# Reshaping a nanobody against a Roseivirga monooxygenase family protein

The surface this nanobody covers is part helix and part strand, with hydrophobic side chains set among charged ones. It belongs to the target, an antibiotic biosynthesis monooxygenase family protein from Roseivirga. All structures and effects described here are a model's predictions, unverified by experiment.

Target sequence: MSKEHIKEIVIYRIKPQRSKDFMEKGLPELRQIAKGFTGMVSHTTHQCVGQPELFIDVVEWESLHYAEEAAKQMDAKMKAGEAPNMIDTYEKTEFFNHFKIIH

Starting binder: EVQLVESGGGLVQAGGSLRLSCVASGITFILIFGAWYRQPPGNERDWVATIFRHLGHYADSVKGRFTVSRDNAKNTLYLQMNSLEPEDTATYYCWDQKYQIWGQGTLVTVSS

Folding the sequences together gives this model.
């Protein structure tokens, strides 16, 4: 079993003029769901300084397996209606991938 | 090796519907960040829709008519196409943005 931690990077956009709704209502929904995921080491969300609708989530996982299972579980929970404000405010995903930590 | 295979294309009359499928093989975690593109005859490949997890984003020309979805258990991406128009005639390709892999395409012809 791999012991190498994984960084997950998601870069995404929120709908025009909806960033406050996302931060106040959508992001708490996302973070509450994420608390239930096994193997999450840390989860931070960052707003772009020059583009207020552009965000980056940085997640560290204990392994790629946990990261992949969490992605499927998040999809299922969104389908089940557990993040209505996050879905309502979300425009599109610009980037998603997993990285090995080499330093 | 990872492969994407599209299916469900064919000839349909204007106003009709089709559902395209894109089945992924070779890796069990794929298409979480997927997309559909189309290439009309004699034209460039155009973006149609993107899905990340459950979150879909659509080209203006297809909004309200097309829906992208994914079935994790089947490792399959779908494109539901309703209210088809002759301008939707194209070869449709699925694309996995995480692994940057294209499918081979499935032809959709919409007759007037």
């Amino acid at each position: 079993m791999s012991k190498e931690h994984i960084k997950e990077i998601v870069i995404y956009r929120i709908k025009p003029q909806r960033s406050k709704d996302f931060m106040e209502k959508g992001l708490p929904e996302l973070r509450q769901i994420a608390k239930g995921f096994t193997g999450m080491v840390s989860h931070t969300t960052h707003q772009c300084v020059g583009q207020p609708e552009l965000f980056i989530d940085v997640v560290e996982w204990e392994s790629l397996h946990y990261a992949e299972e969490a992605a499927k579980q998040m999809d299922a929970k969104m389908k089940a209606g557990e993040a209505p404000n996050m879905i309502d405010t979300y425009e599109k995903t610009e980037f998603f991938n997993h990285f090995k930590i080499i330093h | 090796e990872v492969q994407l295979v599209e299916s469900g294309g064919g000839l349909v009359q204007a106003g009709g519907s089709l559902r395209l499928s894109c089945v992924a093989s070779g890796i069990t975690f794929i298409l979480i960040f997927g997309a559909w593109y189309r290439q009309p005859p004699g034209n460039e490949r155009d973006w149609v829709a993107t899905i990340f997890r459950h979150l879909g984003h659509y080209a203006d020309s297809v909004k309200g008519r097309f829906t992208v979805s994914r079935d994790n258990a089947k490792n399959t991406l779908y494109l539901q196409m309703n209210s088809l128009e002759p301008e939707d005639t194209a070869t449709y390709y699925c694309w996995d943005q995480k692994y940057q892999i294209w499918g081979q395409g499935t032809l959709v012809t919409v007759s007037s």

Numbering is sequential along each chain, with no antibody scheme. Every swap is in the binder, and the contact partners named are the target's. Each trial is compared with the parent sequence, the best design up to that point.

## Trial 1: p.Arg53Tyr/p.Leu55Ala/p.Lys98Asn

In CDR2, binder Arg53 forms a salt bridge with target Glu8 and touches Met74 and Asp75, while Leu55 rests against Met78, Ile87 and Tyr90. In CDR3, Lys98 hydrogen-bonds to Asn97 and His98. Do these swaps strengthen predicted binding?

Result: No, predicted binding weakens. Tyr53 reaches Met78 but loses the salt bridge, Ala55 only grazes Ile87, and Asn98 meets Phe96 but drops His98. Any of these losses could contribute.

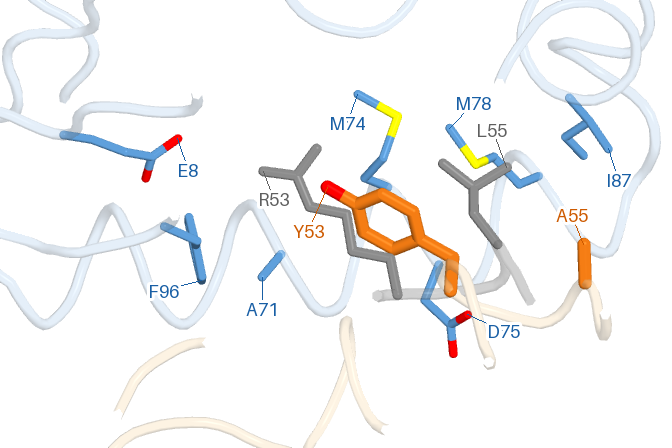
p.Arg53Tyr/p.Leu55Ala near target Glu8, Met78 and Ile87, with old side chains gray, new ones orange and target residues blue. Dashes in these pictures mark polar contacts in a single prediction; the text counts only contacts that most of the models share.

## Trial 2: p.Phe29Gly/p.Phe52Asn/p.Arg53Phe

Binder Phe29, in CDR1, lies against target Glu68, Ala71, Lys72 and Phe96. Phe52, in CDR2, covers Val10, Thr93 and Phe96, and Arg53 pairs with Glu8. Is this variant a predicted improvement?

Result: No, a predicted regression. Gly29 hardly reaches Glu68, and Phe53 trades the salt bridge for Met78 contact. Asn52 hydrogen-bonds to Thr93, probably poor compensation for the lost hydrophobic packing.

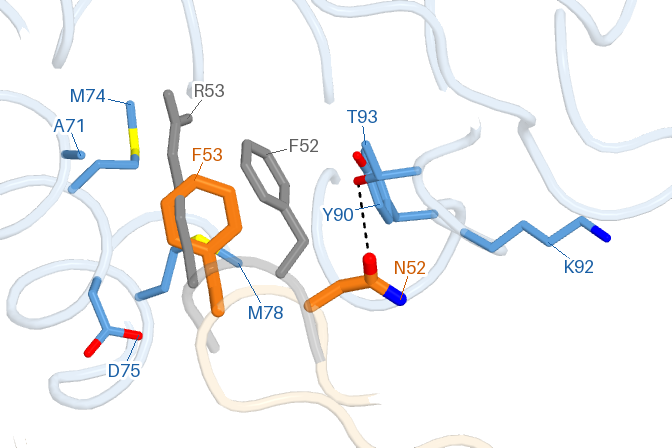
p.Phe52Asn/p.Arg53Phe near target Met74, Met78 and Thr93.

## Trial 3: p.Phe33Leu/p.Phe52Trp/p.Leu55Val

Binder Phe33, in CDR1, sits on target strand residues Thr93, Phe95 and Phe96. Phe52 shares that patch, and Leu55 touches Met78, Ile87 and Tyr90. Would the modelled complex become more or less stable?

Result: About equally stable in the model. Leu33 keeps only Thr93 and Val55 only Tyr90. Trp52 retains its predecessor's partners and adds Tyr90, perhaps offsetting the losses. The parent sequence stays.

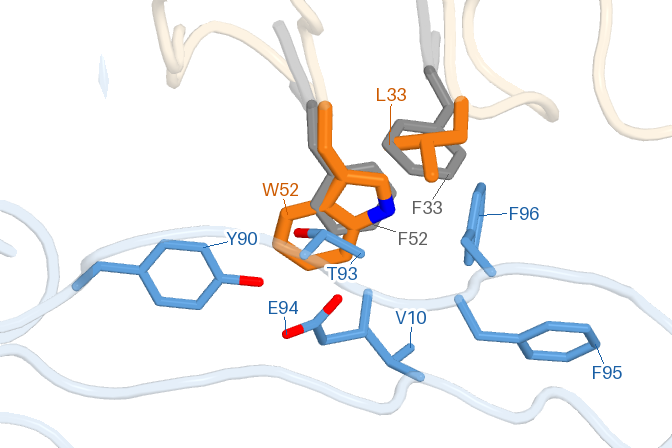
p.Phe33Leu/p.Phe52Trp near target Val10, Tyr90 and Phe96.

## Trial 4: p.Phe33Ser/p.Lys98Ser/p.Tyr99Lys

Binder Phe33 lies on the target strand, Lys98 bonds to Asn97 and His98, and Tyr99 in CDR3 brushes Glu68. Do these swaps bring stronger computed binding?

Result: No, computed binding weakens. Both serines make only marginal contact, and Lys99 finds no lasting partner. Serine is probably too small and polar to cover the target's phenylalanines.

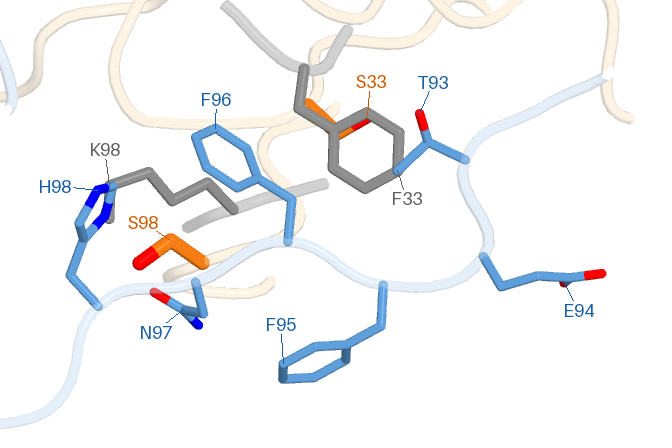
p.Phe33Ser/p.Lys98Ser near target Phe95, Phe96 and Asn97.

## Trial 5: p.Phe33Leu/p.Phe52Asn

Binder Phe33 and Phe52 both press against target Thr93 and Phe96. Does replacing them improve predicted binding?

Result: No, a large predicted regression. The model cannot place the binder reliably, so there are no contacts to interpret. Removing both rings may leave too little hydrophobic anchoring.

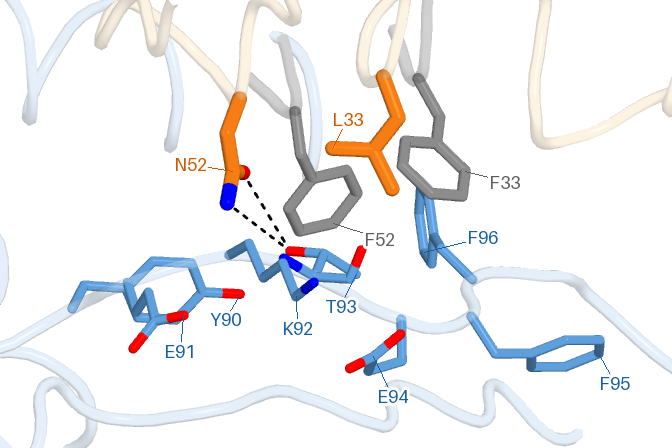
p.Phe33Leu/p.Phe52Asn near target Thr93, Phe95 and Phe96.

## Trial 6: p.Phe52Ile/p.Leu55Phe

Binder Phe52 spans target Val10, Thr93 and Phe96, while Leu55 meets Met78, Ile87 and Tyr90. Would the predicted complex be more or less stable with these swaps?

Result: Much less stable, by prediction. Ile52 keeps only Thr93, and Phe55 loses Met78. A ring at position 55 seemingly cannot make up for the one removed at 52.

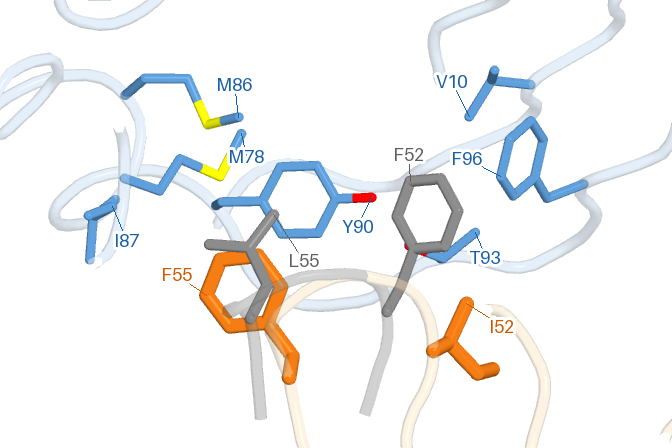
p.Phe52Ile/p.Leu55Phe near target Val10, Ile87 and Thr93.

## Trial 7: p.Phe29Glu/p.Phe52Val

Binder Phe29 touches the target helix at Glu68, Ala71 and Lys72, and shares Phe96 with Phe52. Do these swaps strengthen modelled binding?

Result: No, modelled binding weakens sharply. Glu29 retains Glu68 and Lys72 but comes close to the like-charged Glu69, while Val52 loses Val10. Repulsion and poorer packing may both contribute.

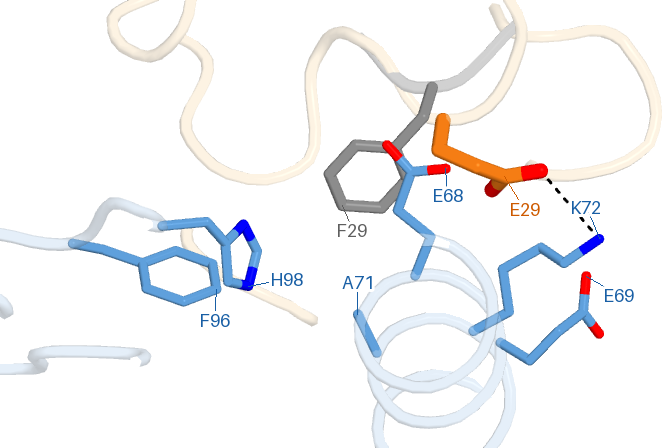
p.Phe29Glu near target Glu68, Glu69 and Lys72.

## Trial 8: p.His57Ser/p.Gln97Asn/p.Lys98Tyr

Binder His57, in CDR2, leans on target Lys92. In CDR3, Gln97 has no consistent partner, and Lys98 bonds to Asn97 and His98. Is this variant a computed improvement?

Result: Yes, a computed improvement, and it becomes the parent sequence. Ser57 keeps Lys92 and hydrogen-bonds to the Glu91 backbone. Tyr98 bonds to the same partners as lysine while laying its ring against target Phe96, Asn97 and His98. Either gain could be responsible, whereas binder Asn97 still lacks a steady contact.

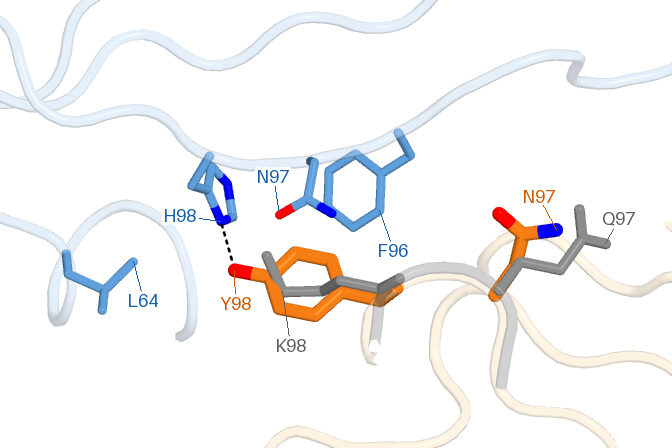
p.Gln97Asn/p.Lys98Tyr near target Phe96, Asn97 and His98.

## Trial 9: p.Phe29Arg/p.Phe33Gly/p.Phe52Trp

Binder Phe29, Phe33 and Phe52 converge on target Phe96, with Phe29 also against the helix. Would these swaps make the modelled complex more or less stable?

Result: Far less stable in the model. Arg29 approaches the similarly positive Lys72, Gly33 scarcely meets Phe96, and Trp52 holds Val10 and Phe96 without Thr93. Repulsion and an uncovered strand are plausible causes.

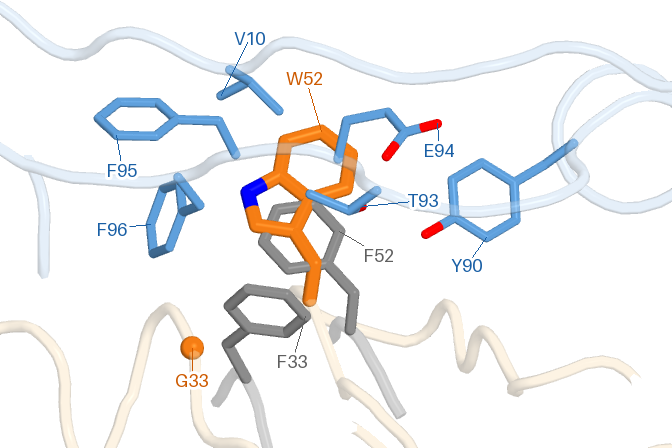
p.Phe33Gly/p.Phe52Trp near target Val10, Thr93 and Phe96.

## Trial 10: p.Phe29Asn/p.Phe33Leu

Binder Phe29 touches target Glu68, Ala71, Lys72 and Phe96, and Phe33 covers Thr93, Phe95 and Phe96. Do these swaps bring stronger predicted binding?

Result: Yes, predicted binding strengthens, and both are carried forward. Asn29 hydrogen-bonds to Glu68, and a neutral amide plausibly suits this helix of mixed charges. Leu33 keeps all of phenylalanine's partners, which it does not in trial 3, so its fit may depend on retaining binder Phe52. Binder Asn97 now bonds to the Phe96 backbone.

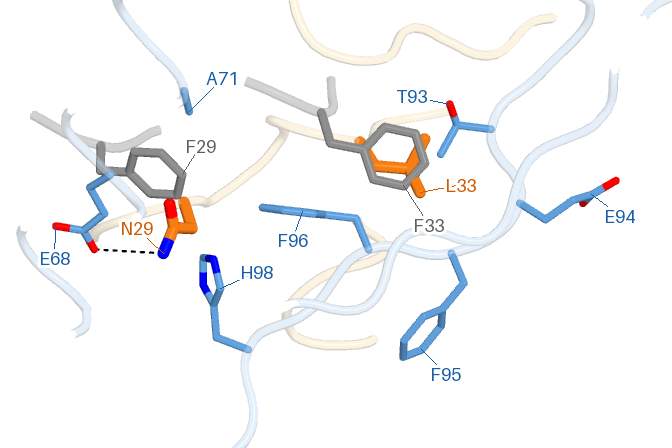
p.Phe29Asn/p.Phe33Leu near target Glu68, Phe95 and Phe96.

## Trial 11: p.His54Ser/p.Tyr98Lys

Binder His54, in CDR2, hydrogen-bonds to target Asp75 and touches Met78 and Lys79. Tyr98 lies along Phe96, Asn97 and His98. Does this variant improve modelled binding?

Result: No, a modelled regression. Ser54 still bonds to Asp75 but leaves Met78 and Lys79, and Lys98 keeps only a backbone bond to Asn97. The lost ring packing probably matters.

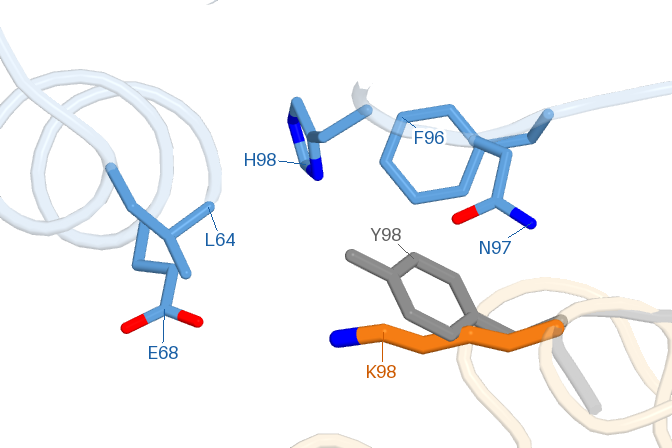
p.Tyr98Lys near target Phe96, Asn97 and His98.

## Trial 12: p.Thr28Ser/p.Arg53Leu

Binder Thr28, in CDR1, touches target Glu68. Arg53 now rests only on Ala71, without its earlier salt bridge. Would the computed complex be more or less stable with these swaps?

Result: More stable, as computed, giving a new parent sequence. Leu53 settles against Asp75, and Ser28 eases away from Glu68 as binder Asn29 packs against it. Replacing an unpaired charge with a compact hydrophobic group may help, though neither swap is tested alone.

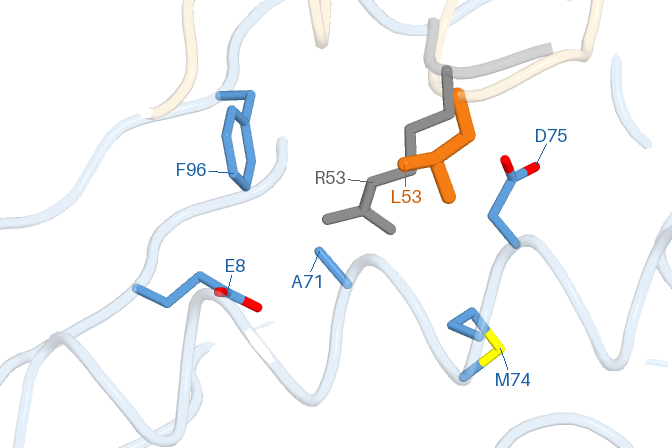
p.Arg53Leu near target Ala71, Met74 and Asp75.

## Trial 13: p.Leu55Ser/p.Ser57Arg

Binder Leu55 touches target Tyr90, while Ser57 bonds to the Glu91 backbone and meets Lys92. Do these swaps strengthen predicted binding?

Result: No, predicted binding weakens greatly. Arg57 gains a salt bridge with Glu91 but loses the backbone bond and brings positive charge beside Lys92, which binder framework residue Trp47 stops touching. Ser55 still meets Tyr90, though its polar group probably suits that ring less well.

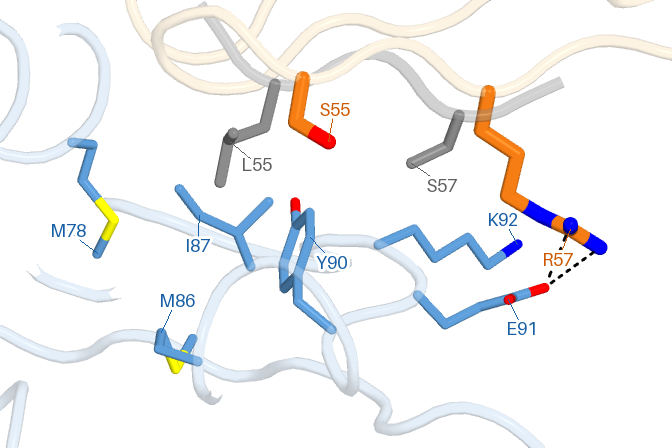
p.Leu55Ser/p.Ser57Arg near target Tyr90, Glu91 and Lys92.

## Trial 14: p.His54Thr/p.Tyr98Arg

Binder His54 bonds to target Asp75 through both backbone and side chain, and Tyr98 covers Phe96, Asn97 and His98. Is this variant a computed improvement?

Result: No, a large computed regression. Thr54 keeps its backbone bond and touches Met78 and Lys79, but lacks the side-chain bond. Arg98 preserves tyrosine's hydrogen bonds without its packing, suggesting again that the ring matters.

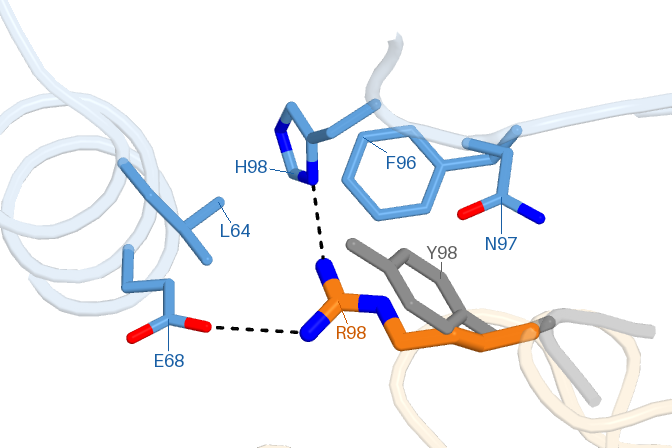
p.Tyr98Arg near target Phe96, Asn97 and His98.

## Trial 15: p.Ile32Val/p.Phe52Leu

Binder Ile32, in CDR1, touches target Phe96, and Phe52 spans Val10, Thr93 and Phe96. Would these swaps make the predicted complex more or less stable?

Result: Less stable, by prediction. Val32 keeps Phe96, but Leu52 retains only Thr93. The likelier cause is that leucine cannot span this patch as a ring does.

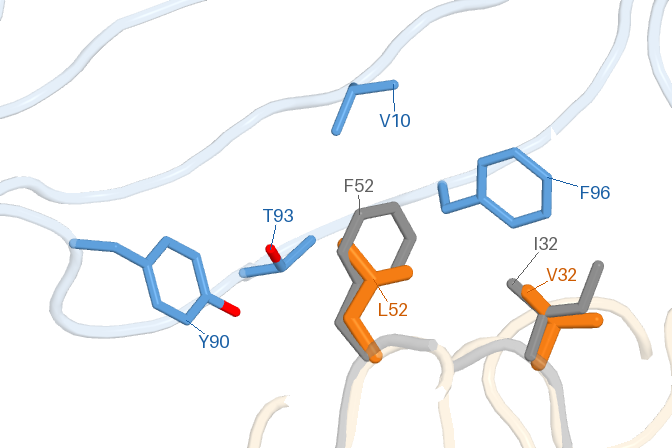
p.Ile32Val/p.Phe52Leu near target Val10, Thr93 and Phe96.

## Trial 16: p.Leu53Gly/p.Ser57Asn

Binder Leu53 rests against target Asp75, and Ser57 engages the Glu91 backbone and Lys92. Do these swaps bring stronger modelled binding?

Result: No, modelled binding weakens. Asn57 reproduces serine's contacts, while Gly53 only skims Asp75. That points tentatively to lost packing or added loop flexibility at position 53.

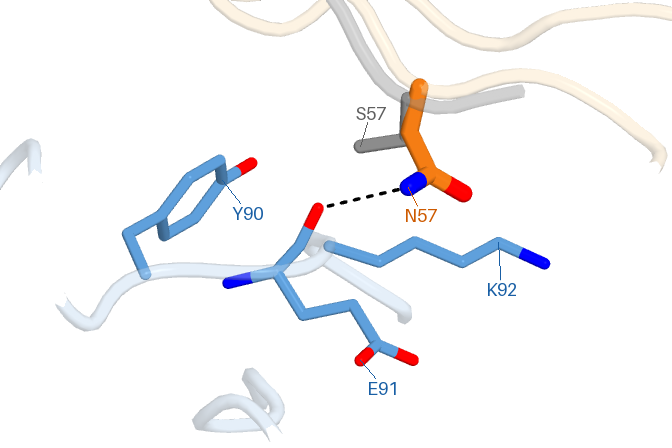
p.Ser57Asn near target Tyr90, Glu91 and Lys92.

## What does this target want from a binder?

The best design comes from trial 12 and carries p.Thr28Ser/p.Phe29Asn/p.Phe33Leu/p.Arg53Leu/p.His57Ser/p.Gln97Asn/p.Lys98Tyr. Its predicted binding is far better than the starting binder's, with a confidently modelled interface.

Final binder: EVQLVESGGGLVQAGGSLRLSCVASGISNILILGAWYRQPPGNERDWVATIFLHLGSYADSVKGRFTVSRDNAKNTLYLQMNSLEPEDTATYYCWDNYYQIWGQGTLVTVSS

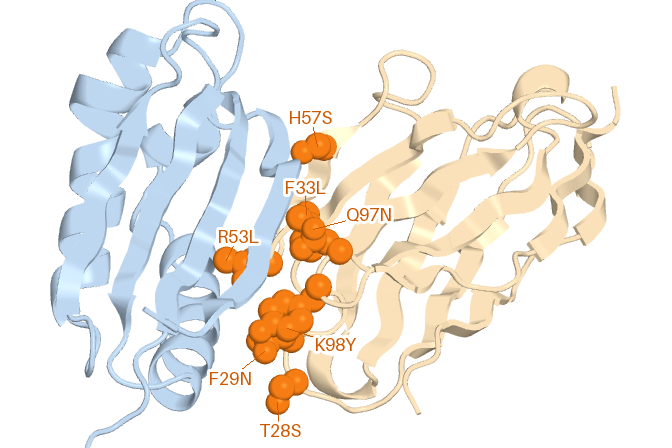
The whole final complex, with the target pale blue, the binder pale orange and side chains that differ from the start as orange spheres.

Because swaps come in groups, preferences at single positions are inferences. The predictions favor hydrophobic cover over target Val10, Thr93, Phe95 and Phe96, supplied by binder Phe52, Leu33 and Ile32. No variant replacing Phe52 improves on its parent. At binder position 98 they favor tyrosine, which combines ring packing with hydrogen bonds to target Asn97 and His98.

Around that core, they favor uncharged hydrogen-bonding groups: binder Asn29 for target Glu68, His54 for Asp75, and Ser57 for the Glu91 backbone. Binder Leu53 and Leu55 add medium-sized packing against Asp75 and Tyr90.

The predictions argue against charge at binder position 29 and arginine at 57, where opposite target charges lie close together. They also disfavor tiny side chains at 33 and 53, and giving up the rings at 52, 54 or 98.